Scientist: The target is an anti-sigma factor antagonist from an Acidobacteriota bacterium, and the binder is a nanobody. Both are numbered sequentially along the chains shown here.

Target sequence: MGLQISIRESADVTILDLQGKATIGVDGDLLSVQLKKLVAKGVRKLLLNLEDVTQLDSSGISAVVGTYVSLSRQGGSLKLLCPGGRVHDVLRVIRLADFIPTFENETQALASFRPQGYAAKP

Starting nanobody: QVQLVESGGGLVQAGGSLRLSCAVSGRTFLPFSMGWFRQAPGKEREFVATIEVLDDSTLYADSVKGRFTISRDTAKNMVFLQMNSLKIEDTALYYCAVRGTISVGSGRDSSEYDYWGQGTQVTVSS

Backbone model:
């Protein structure tokens, strides 16, 4: 089975849960199209959950990077959730996590979209 | 969990109109597509219409094009089917369906839809 995508919302953050292969061809095209639709619809805070992604090639990476750039230009942000899954080491090797904020924990990732609170915030 | 509740079915004379509604509950869940299928007695469930939530694009079965209109209420997570110029052949149990997980597909196959309502009966009389 190729790529499957589902969407969740938490406050003003849109969460995209990906499962399977984000690779060149119809699956990479599916990912690219859905990301563009989300940005066009006005999504500005996007969390891409890679936990269940089994394969990520240059096509999938290009879709993610292109969306990151597009959101950044519009005052939004793209962040990654990758809790040590199958592509975690790939993200590190290709250095994607060096410029796209990447988190291992969903709660932490969601909190990062809010302005940093005061020191009293736990 | 996701729950779908259809309403608006009933008995109508041929040439008449009905508007079906479907309420989808599940605040943390955003469907990719919302649609309508129907099943007449002794027949397989067939695609009627679908609307994509992200860009509001629509698809219709050829048998209903120009007579039925699918729409949705973004704020209330509802989908509607306006059925005009009804024919006896439109008599069926109408199901609301939601595509919560998307993969490569046309949006016309019932297997692409994760969640289903119980259906609302539409009966068109001569």

How does the starting design sit?

Colleague: It lies across a target strand, Ile5 to Glu9, and a neighbouring helix running from Val26 to Lys41. In CDR1, the binder's Leu30 pairs backbone to backbone with Ile7, while Phe32 rests on Ile5, Ser6, Ile7 and Gln34. In CDR2, Leu54 covers Lys37, Leu38 and Lys41, and Asp55 forms a salt bridge with Lys37. In CDR3, Ile102 pairs through its backbone with Ile5 and also touches the target's Leu30, which Val104 reaches too, along with Val26. Structures and binding changes alike are a model's computed estimates, not measurements.

Scientist: Start with Phe32 in CDR1. What's F32Y likely to do to binding?

Colleague: Likely diminish it, and by a lot. Phe32 lies against Ile5, Ile7 and the helix's Gln34. With Tyr32, the model can't settle on a reliable arrangement, so there are no new contacts to compare. My inference is that the added hydroxyl, a polar group, is unwelcome in a largely greasy contact. Phe32 stays.

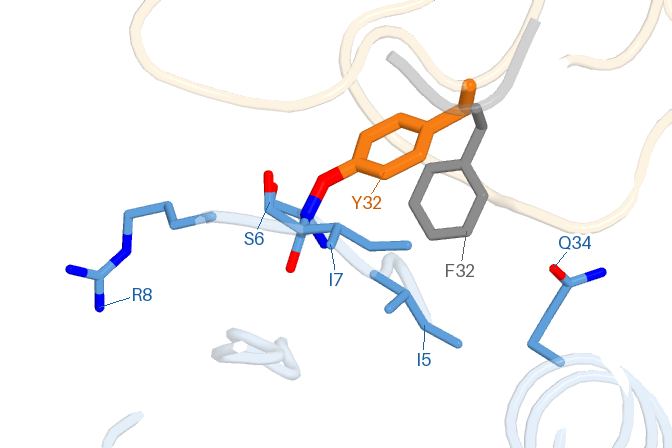
Close-up of F32Y, with the old side chain in gray, the new one in orange, and target residues Ile5, Ser6, Ile7, Arg8 and Gln34 in blue. Each close-up shows one of several predicted models, with close polar atoms joined by dashes; the text counts only contacts that most of the models share.

Scientist: Now CDR2, where Leu54 lies over the helix. Is the L54H mutant an improvement over the current lead for binding the target?

Colleague: No, it's predicted to be a large step backward. Leu54 makes greasy contact with Leu38 and the carbon chains of Lys37 and Lys41. With His54, the predicted placement becomes unreliable. A more polar side chain probably gives up some of that greasy contact. The starting design remains the current lead.

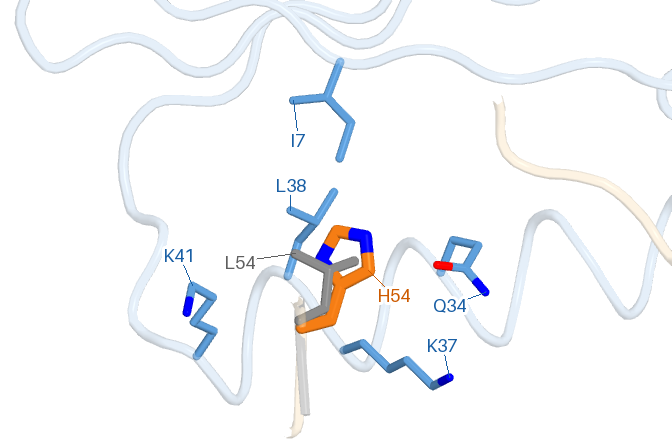
Close-up of L54H, laid onto the earlier design's pose, with target residues Ile7, Gln34, Lys37, Leu38 and Lys41.

Scientist: Next is a pair, L30T/V104A, one replacement in CDR1 and one in CDR3. After it, is the binder predicted to hold the target more or less avidly?

Colleague: More avidly, it seems. Thr30 keeps the backbone pairing with Ile7 and swaps Leu30's contact with Glu9 for a hydrogen bond to it. Ala104 still touches Val26 but no longer reaches the target's Leu30. Perhaps a small polar side chain suits charged Glu9 better than leucine does, though the pair doesn't show which replacement helps. Both carry forward.

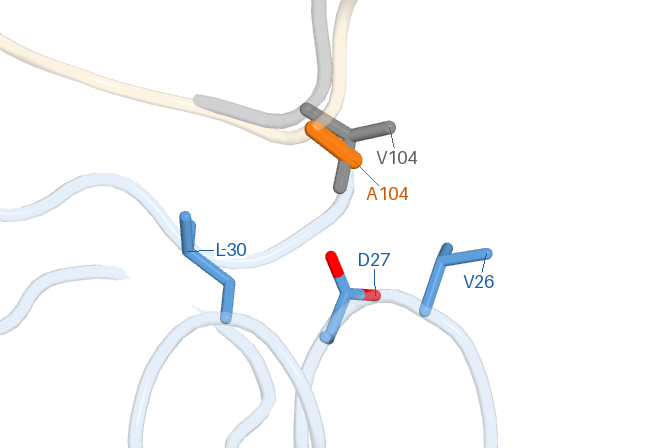
Close-up of V104A, with target residues Val26, Asp27 and Leu30.

Scientist: With those in place, what's T28V/G100F likely to do to binding?

Colleague: Likely diminish it, heavily. In CDR1, Thr28 has no steady contact with the target; in CDR3, Gly100 only grazes Ile5 and Ser6. With both replaced, no dependable interface is predicted. Phenylalanine is far bulkier than glycine and may crowd the loop, but Val28 changes too, so the blame can't be assigned. Neither is kept.

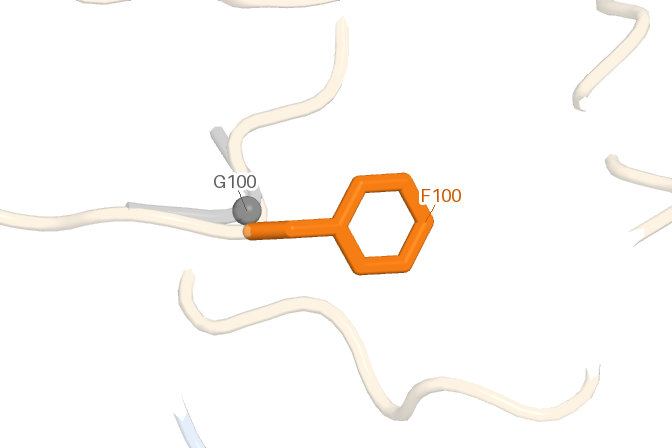
Close-up of G100F, with no target residue close enough to be drawn.

Scientist: Try F29S/I102V. Is that mutant an improvement over the current lead?

Colleague: No, it's a big step backward by prediction. Phe29, in CDR1, only brushes Ile7, whereas Ile102, in CDR3, pairs with Ile5 and touches the target's Leu30. The model loses confidence in the whole arrangement. Both new side chains are smaller, so lost greasy contact is a plausible cause, but the two effects can't be separated. Phe29 and Ile102 stay.

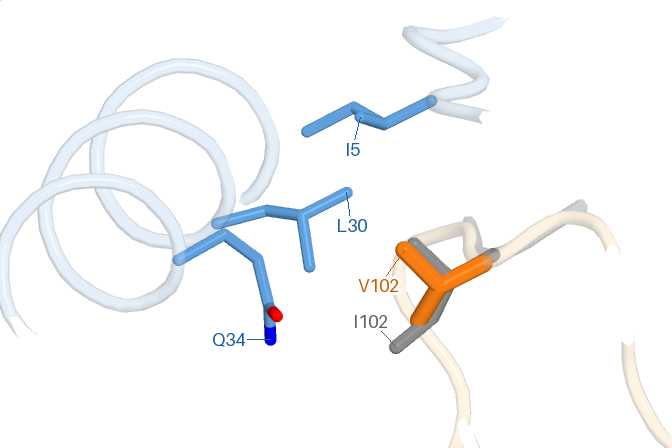
Close-up of I102V, with target residues Ile5, Leu30 and Gln34.

Scientist: Back to position 54, with glutamine. After L54Q, is binding predicted to be more or less avid?

Colleague: Less avid, it seems, and by a wide margin. Leu54 is still the side chain covering Lys37, Leu38 and Lys41, and Gln54 leaves no trustworthy placement. As with histidine, the likely problem is polarity where the leucine makes greasy contact. Leu54 is retained.

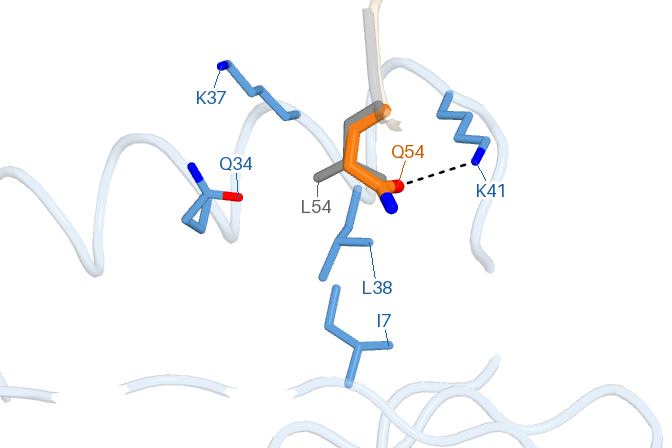
Close-up of L54Q, with target residues Ile7, Gln34, Lys37, Leu38 and Lys41.

Scientist: Suppose the same glutamine comes with a change in CDR1. What's F29M/L54Q likely to do to binding?

Colleague: Likely diminish it, plainly though less drastically. This time the interface is resolved. Met29 grazes Ile7 just as Phe29 does, while Gln54 holds on to Lys37 and Lys41 but loses Leu38. That loss fits the idea that this spot prefers a greasy side chain. The current lead is unchanged.

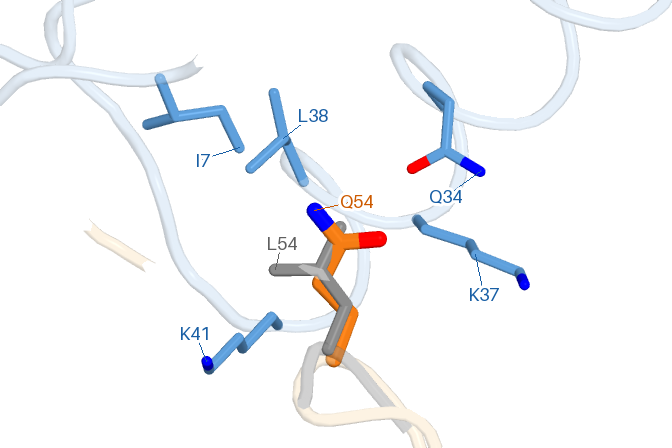
Close-up of L54Q from the F29M/L54Q mutant, with target residues Ile7, Gln34, Lys37, Leu38 and Lys41.

Scientist: Consider Ile102 on its own. Is I102S an improvement over the current lead?

Colleague: No, the prediction is a large step backward. Ile102 combines its backbone pairing to Ile5 with side-chain contact on Ile5 and the target's Leu30. With Ser102, no reliable interface emerges. Serine is small and polar, so it probably can't replace that greasy contact. Ile102 stays.

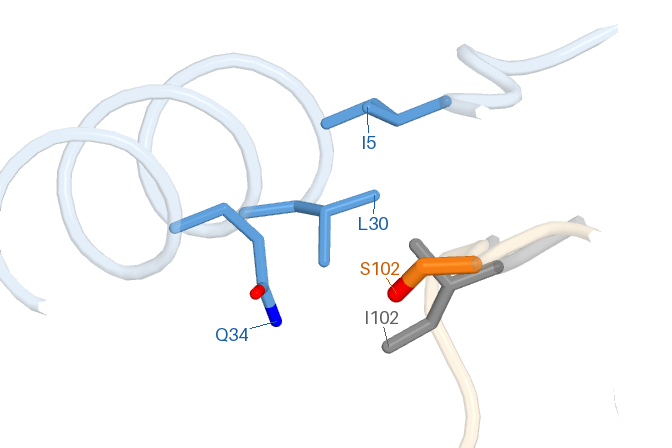
Close-up of I102S, with target residues Ile5, Leu30 and Gln34.

Scientist: And Gly100, two residues earlier in CDR3? After G100L, is binding predicted to be more or less avid?

Colleague: Apparently neither; predicted binding looks unchanged. Gly100 skims Ile5 and Ser6, and Leu100 adds only a glancing touch on Ile7. The extra bulk seems to find little to hold. The lead keeps Gly100.

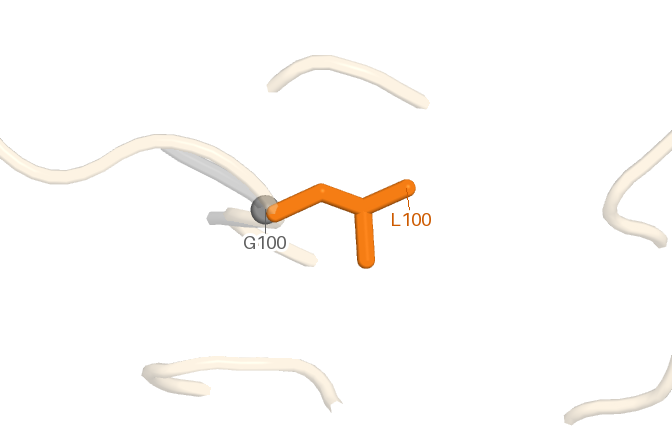
Close-up of G100L, with no target residue close enough to be drawn.

Scientist: What's V53D/S103F, spanning CDR2 and CDR3, likely to do to binding?

Colleague: Likely diminish it, severely. Val53 lightly meets Lys41, and Ser103 sits at the fringe of Leu3, Gln4 and the target's Leu30. With both replaced, the predicted placement falls apart. Asp53 would bring a negative charge near positive Lys41, which sounds favorable, so the old contacts don't explain the result. Neither replacement is adopted.

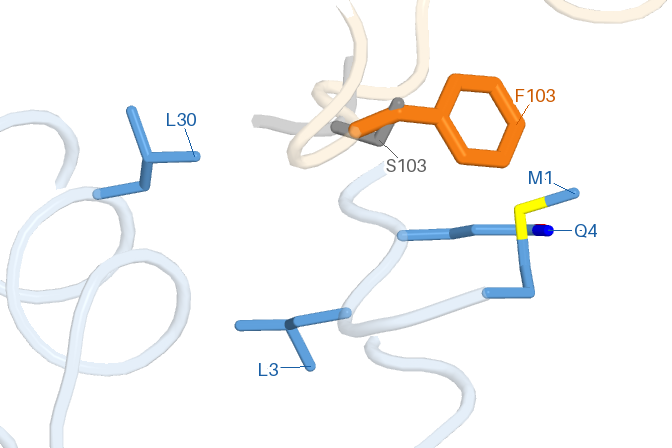
Close-up of S103F, with target residues Met1, Leu3, Gln4 and Leu30.

Scientist: Valine at 102 again, now with tyrosine at 29. Is F29Y/I102V an improvement over the current lead?

Colleague: No, it's a step backward, according to the model. Val102 keeps the backbone pairing and side-chain contact with Ile5 but loses the target's Leu30. Tyr29 has no steady contact, and Phe32 no longer touches Gln34. Valine's shorter side chain may explain the lost reach to Leu30, though Tyr29 could contribute to the weaker prediction. The lead stands.

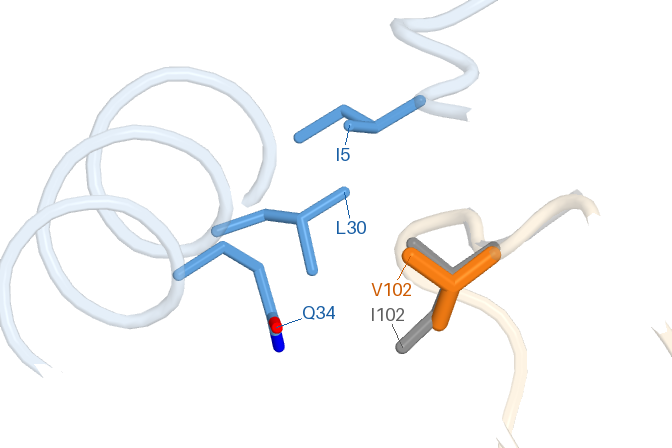
Close-up of I102V from the F29Y/I102V mutant, with target residues Ile5, Leu30 and Gln34.

Scientist: Leucine is the same size as isoleucine but branches differently. After I102L, is the binder predicted to grip the target more or less avidly?

Colleague: More avidly, it seems. The backbone pairing with Ile5 survives. Leu102's side chain gives up Ile5, keeps the target's Leu30 and gains Gln34. Its different shape probably directs the greasy contact toward the helix. Leu102 joins Thr30 and Ala104 in the current lead.

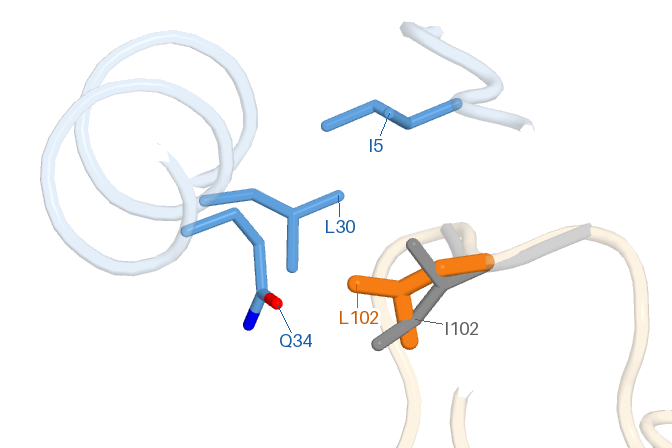
Close-up of I102L, with target residues Ile5, Leu30 and Gln34.

Scientist: With Leu102 in place, what's G100V likely to do to binding?

Colleague: Likely nothing. Val100 makes the same faint contact with Ile5 and Ser6 as Gly100, which fits a position at the interface's edge. Gly100 remains in the lead.

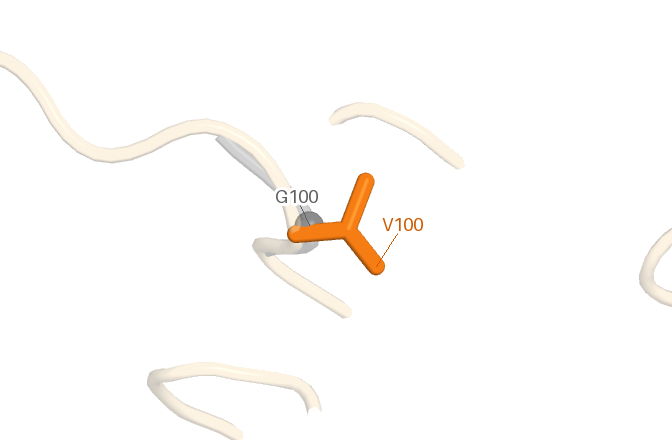
Close-up of G100V, with no target residue close enough to be drawn.

Scientist: Now combine that valine with an arginine in CDR1. Is F29R/G100V an improvement over the current lead?

Colleague: Yes, a predicted improvement. Phe29 merely brushes Ile7, but Arg29 hydrogen-bonds to Ser6, lies against Arg8 and forms a salt bridge with Asp17. The costs are a like charge near Arg8 and the loss of Thr30's hydrogen bond to Glu9. Since Val100 alone is neutral, the gain probably comes from Arg29's attraction to Asp17, unless the two work together. Both are carried forward.

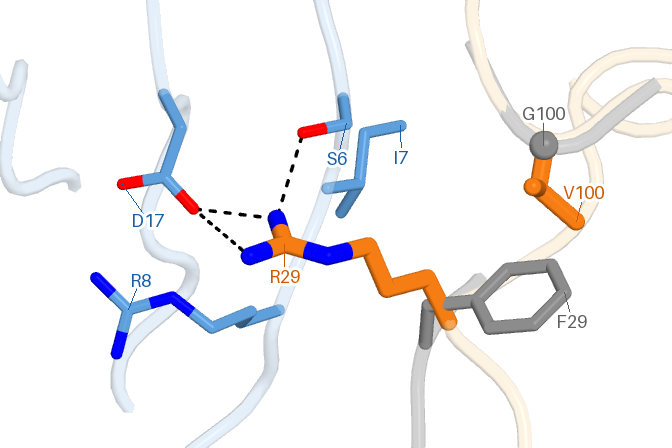
Close-up of F29R/G100V, with target residues Ser6, Ile7, Arg8 and Asp17.

Scientist: After V53R/L102F, is binding predicted to be more or less avid?

Colleague: Less avid, it seems, by a large margin. Val53 only skirts Lys41, while Leu102 holds the target's Leu30 and Gln34. With Arg53 and Phe102, no dependable interface is predicted. Phe102 may be too bulky for leucine's place, but Arg53 changes as well, so that remains a guess. Val53 and Leu102 stay.

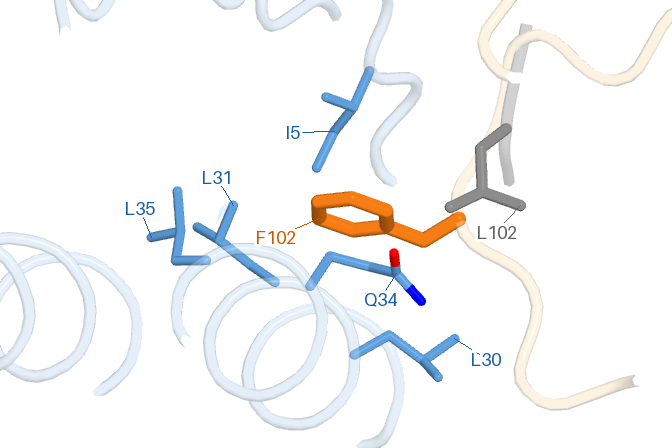
Close-up of L102F, with target residues Ile5, Leu30, Leu31, Gln34 and Leu35.

Scientist: And T30Y/L102Q: what's it likely to do to binding?

Colleague: Likely diminish it, strongly. Yet Tyr30 still pairs with and touches Ile7, and Gln102 still pairs with Ile5 and touches the target's Leu30 and Gln34. The listed contacts match the old ones, so they don't explain the drop, and the pair doesn't reveal which replacement is responsible. Thr30 and Leu102 remain.

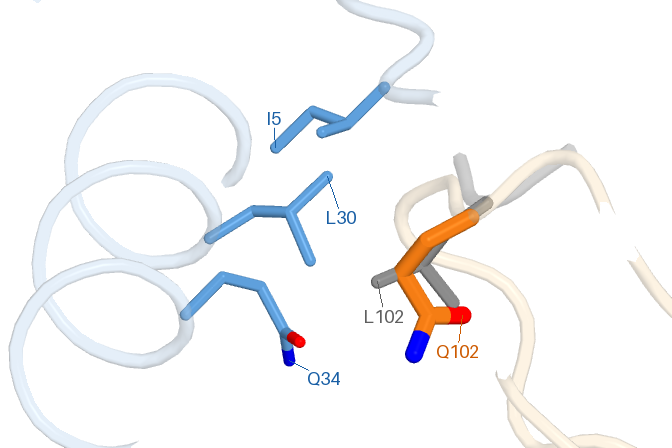
Close-up of L102Q, with target residues Ile5, Leu30 and Gln34.

Scientist: So which design stands as the overall best?

Colleague: The one carrying F29R/L30T/G100V/I102L/V104A, predicted to bind far better than the start, with a confident modelled interface.

Final nanobody: QVQLVESGGGLVQAGGSLRLSCAVSGRTRTPFSMGWFRQAPGKEREFVATIEVLDDSTLYADSVKGRFTISRDTAKNMVFLQMNSLKIEDTALYYCAVRVTLSAGSGRDSSEYDYWGQGTQVTVSS

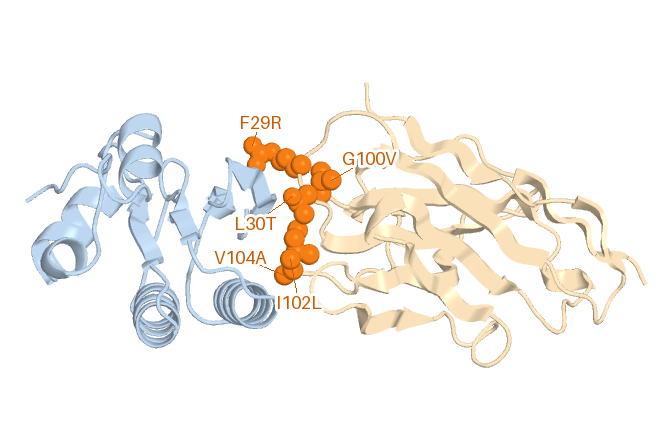
The whole final complex, with the target in pale blue, the binder in pale orange, and the side chains that differ from the start as orange spheres.

Scientist: What does this target want from a binder?

Colleague: The predictions favor a greasy core with charges around it. Keep phenylalanine at 32, against Ile5, Ile7 and Gln34; even tyrosine is disfavored. Keep leucine at 54, over Lys37, Leu38 and Lys41, and avoid histidine or glutamine. At 102, leucine is favored over isoleucine and serine is strongly disfavored; valine, phenylalanine and glutamine appear only in losing pairs, so their individual effects are less certain.

At 29, arginine looks favorable for reaching Ser6 and Asp17. Asp55, and in the final model Glu52, offer negative charges to Lys37 and are worth preserving. Thr30 and Ala104 are favored together, with their separate contributions unresolved. Position 100 tolerates valine or leucine but gains little from either alone; phenylalanine there is suspect, though tested only in a pair. Likewise, be cautious about replacing Val53 or Ser103: the pairs that do so fare badly, without showing which change is at fault.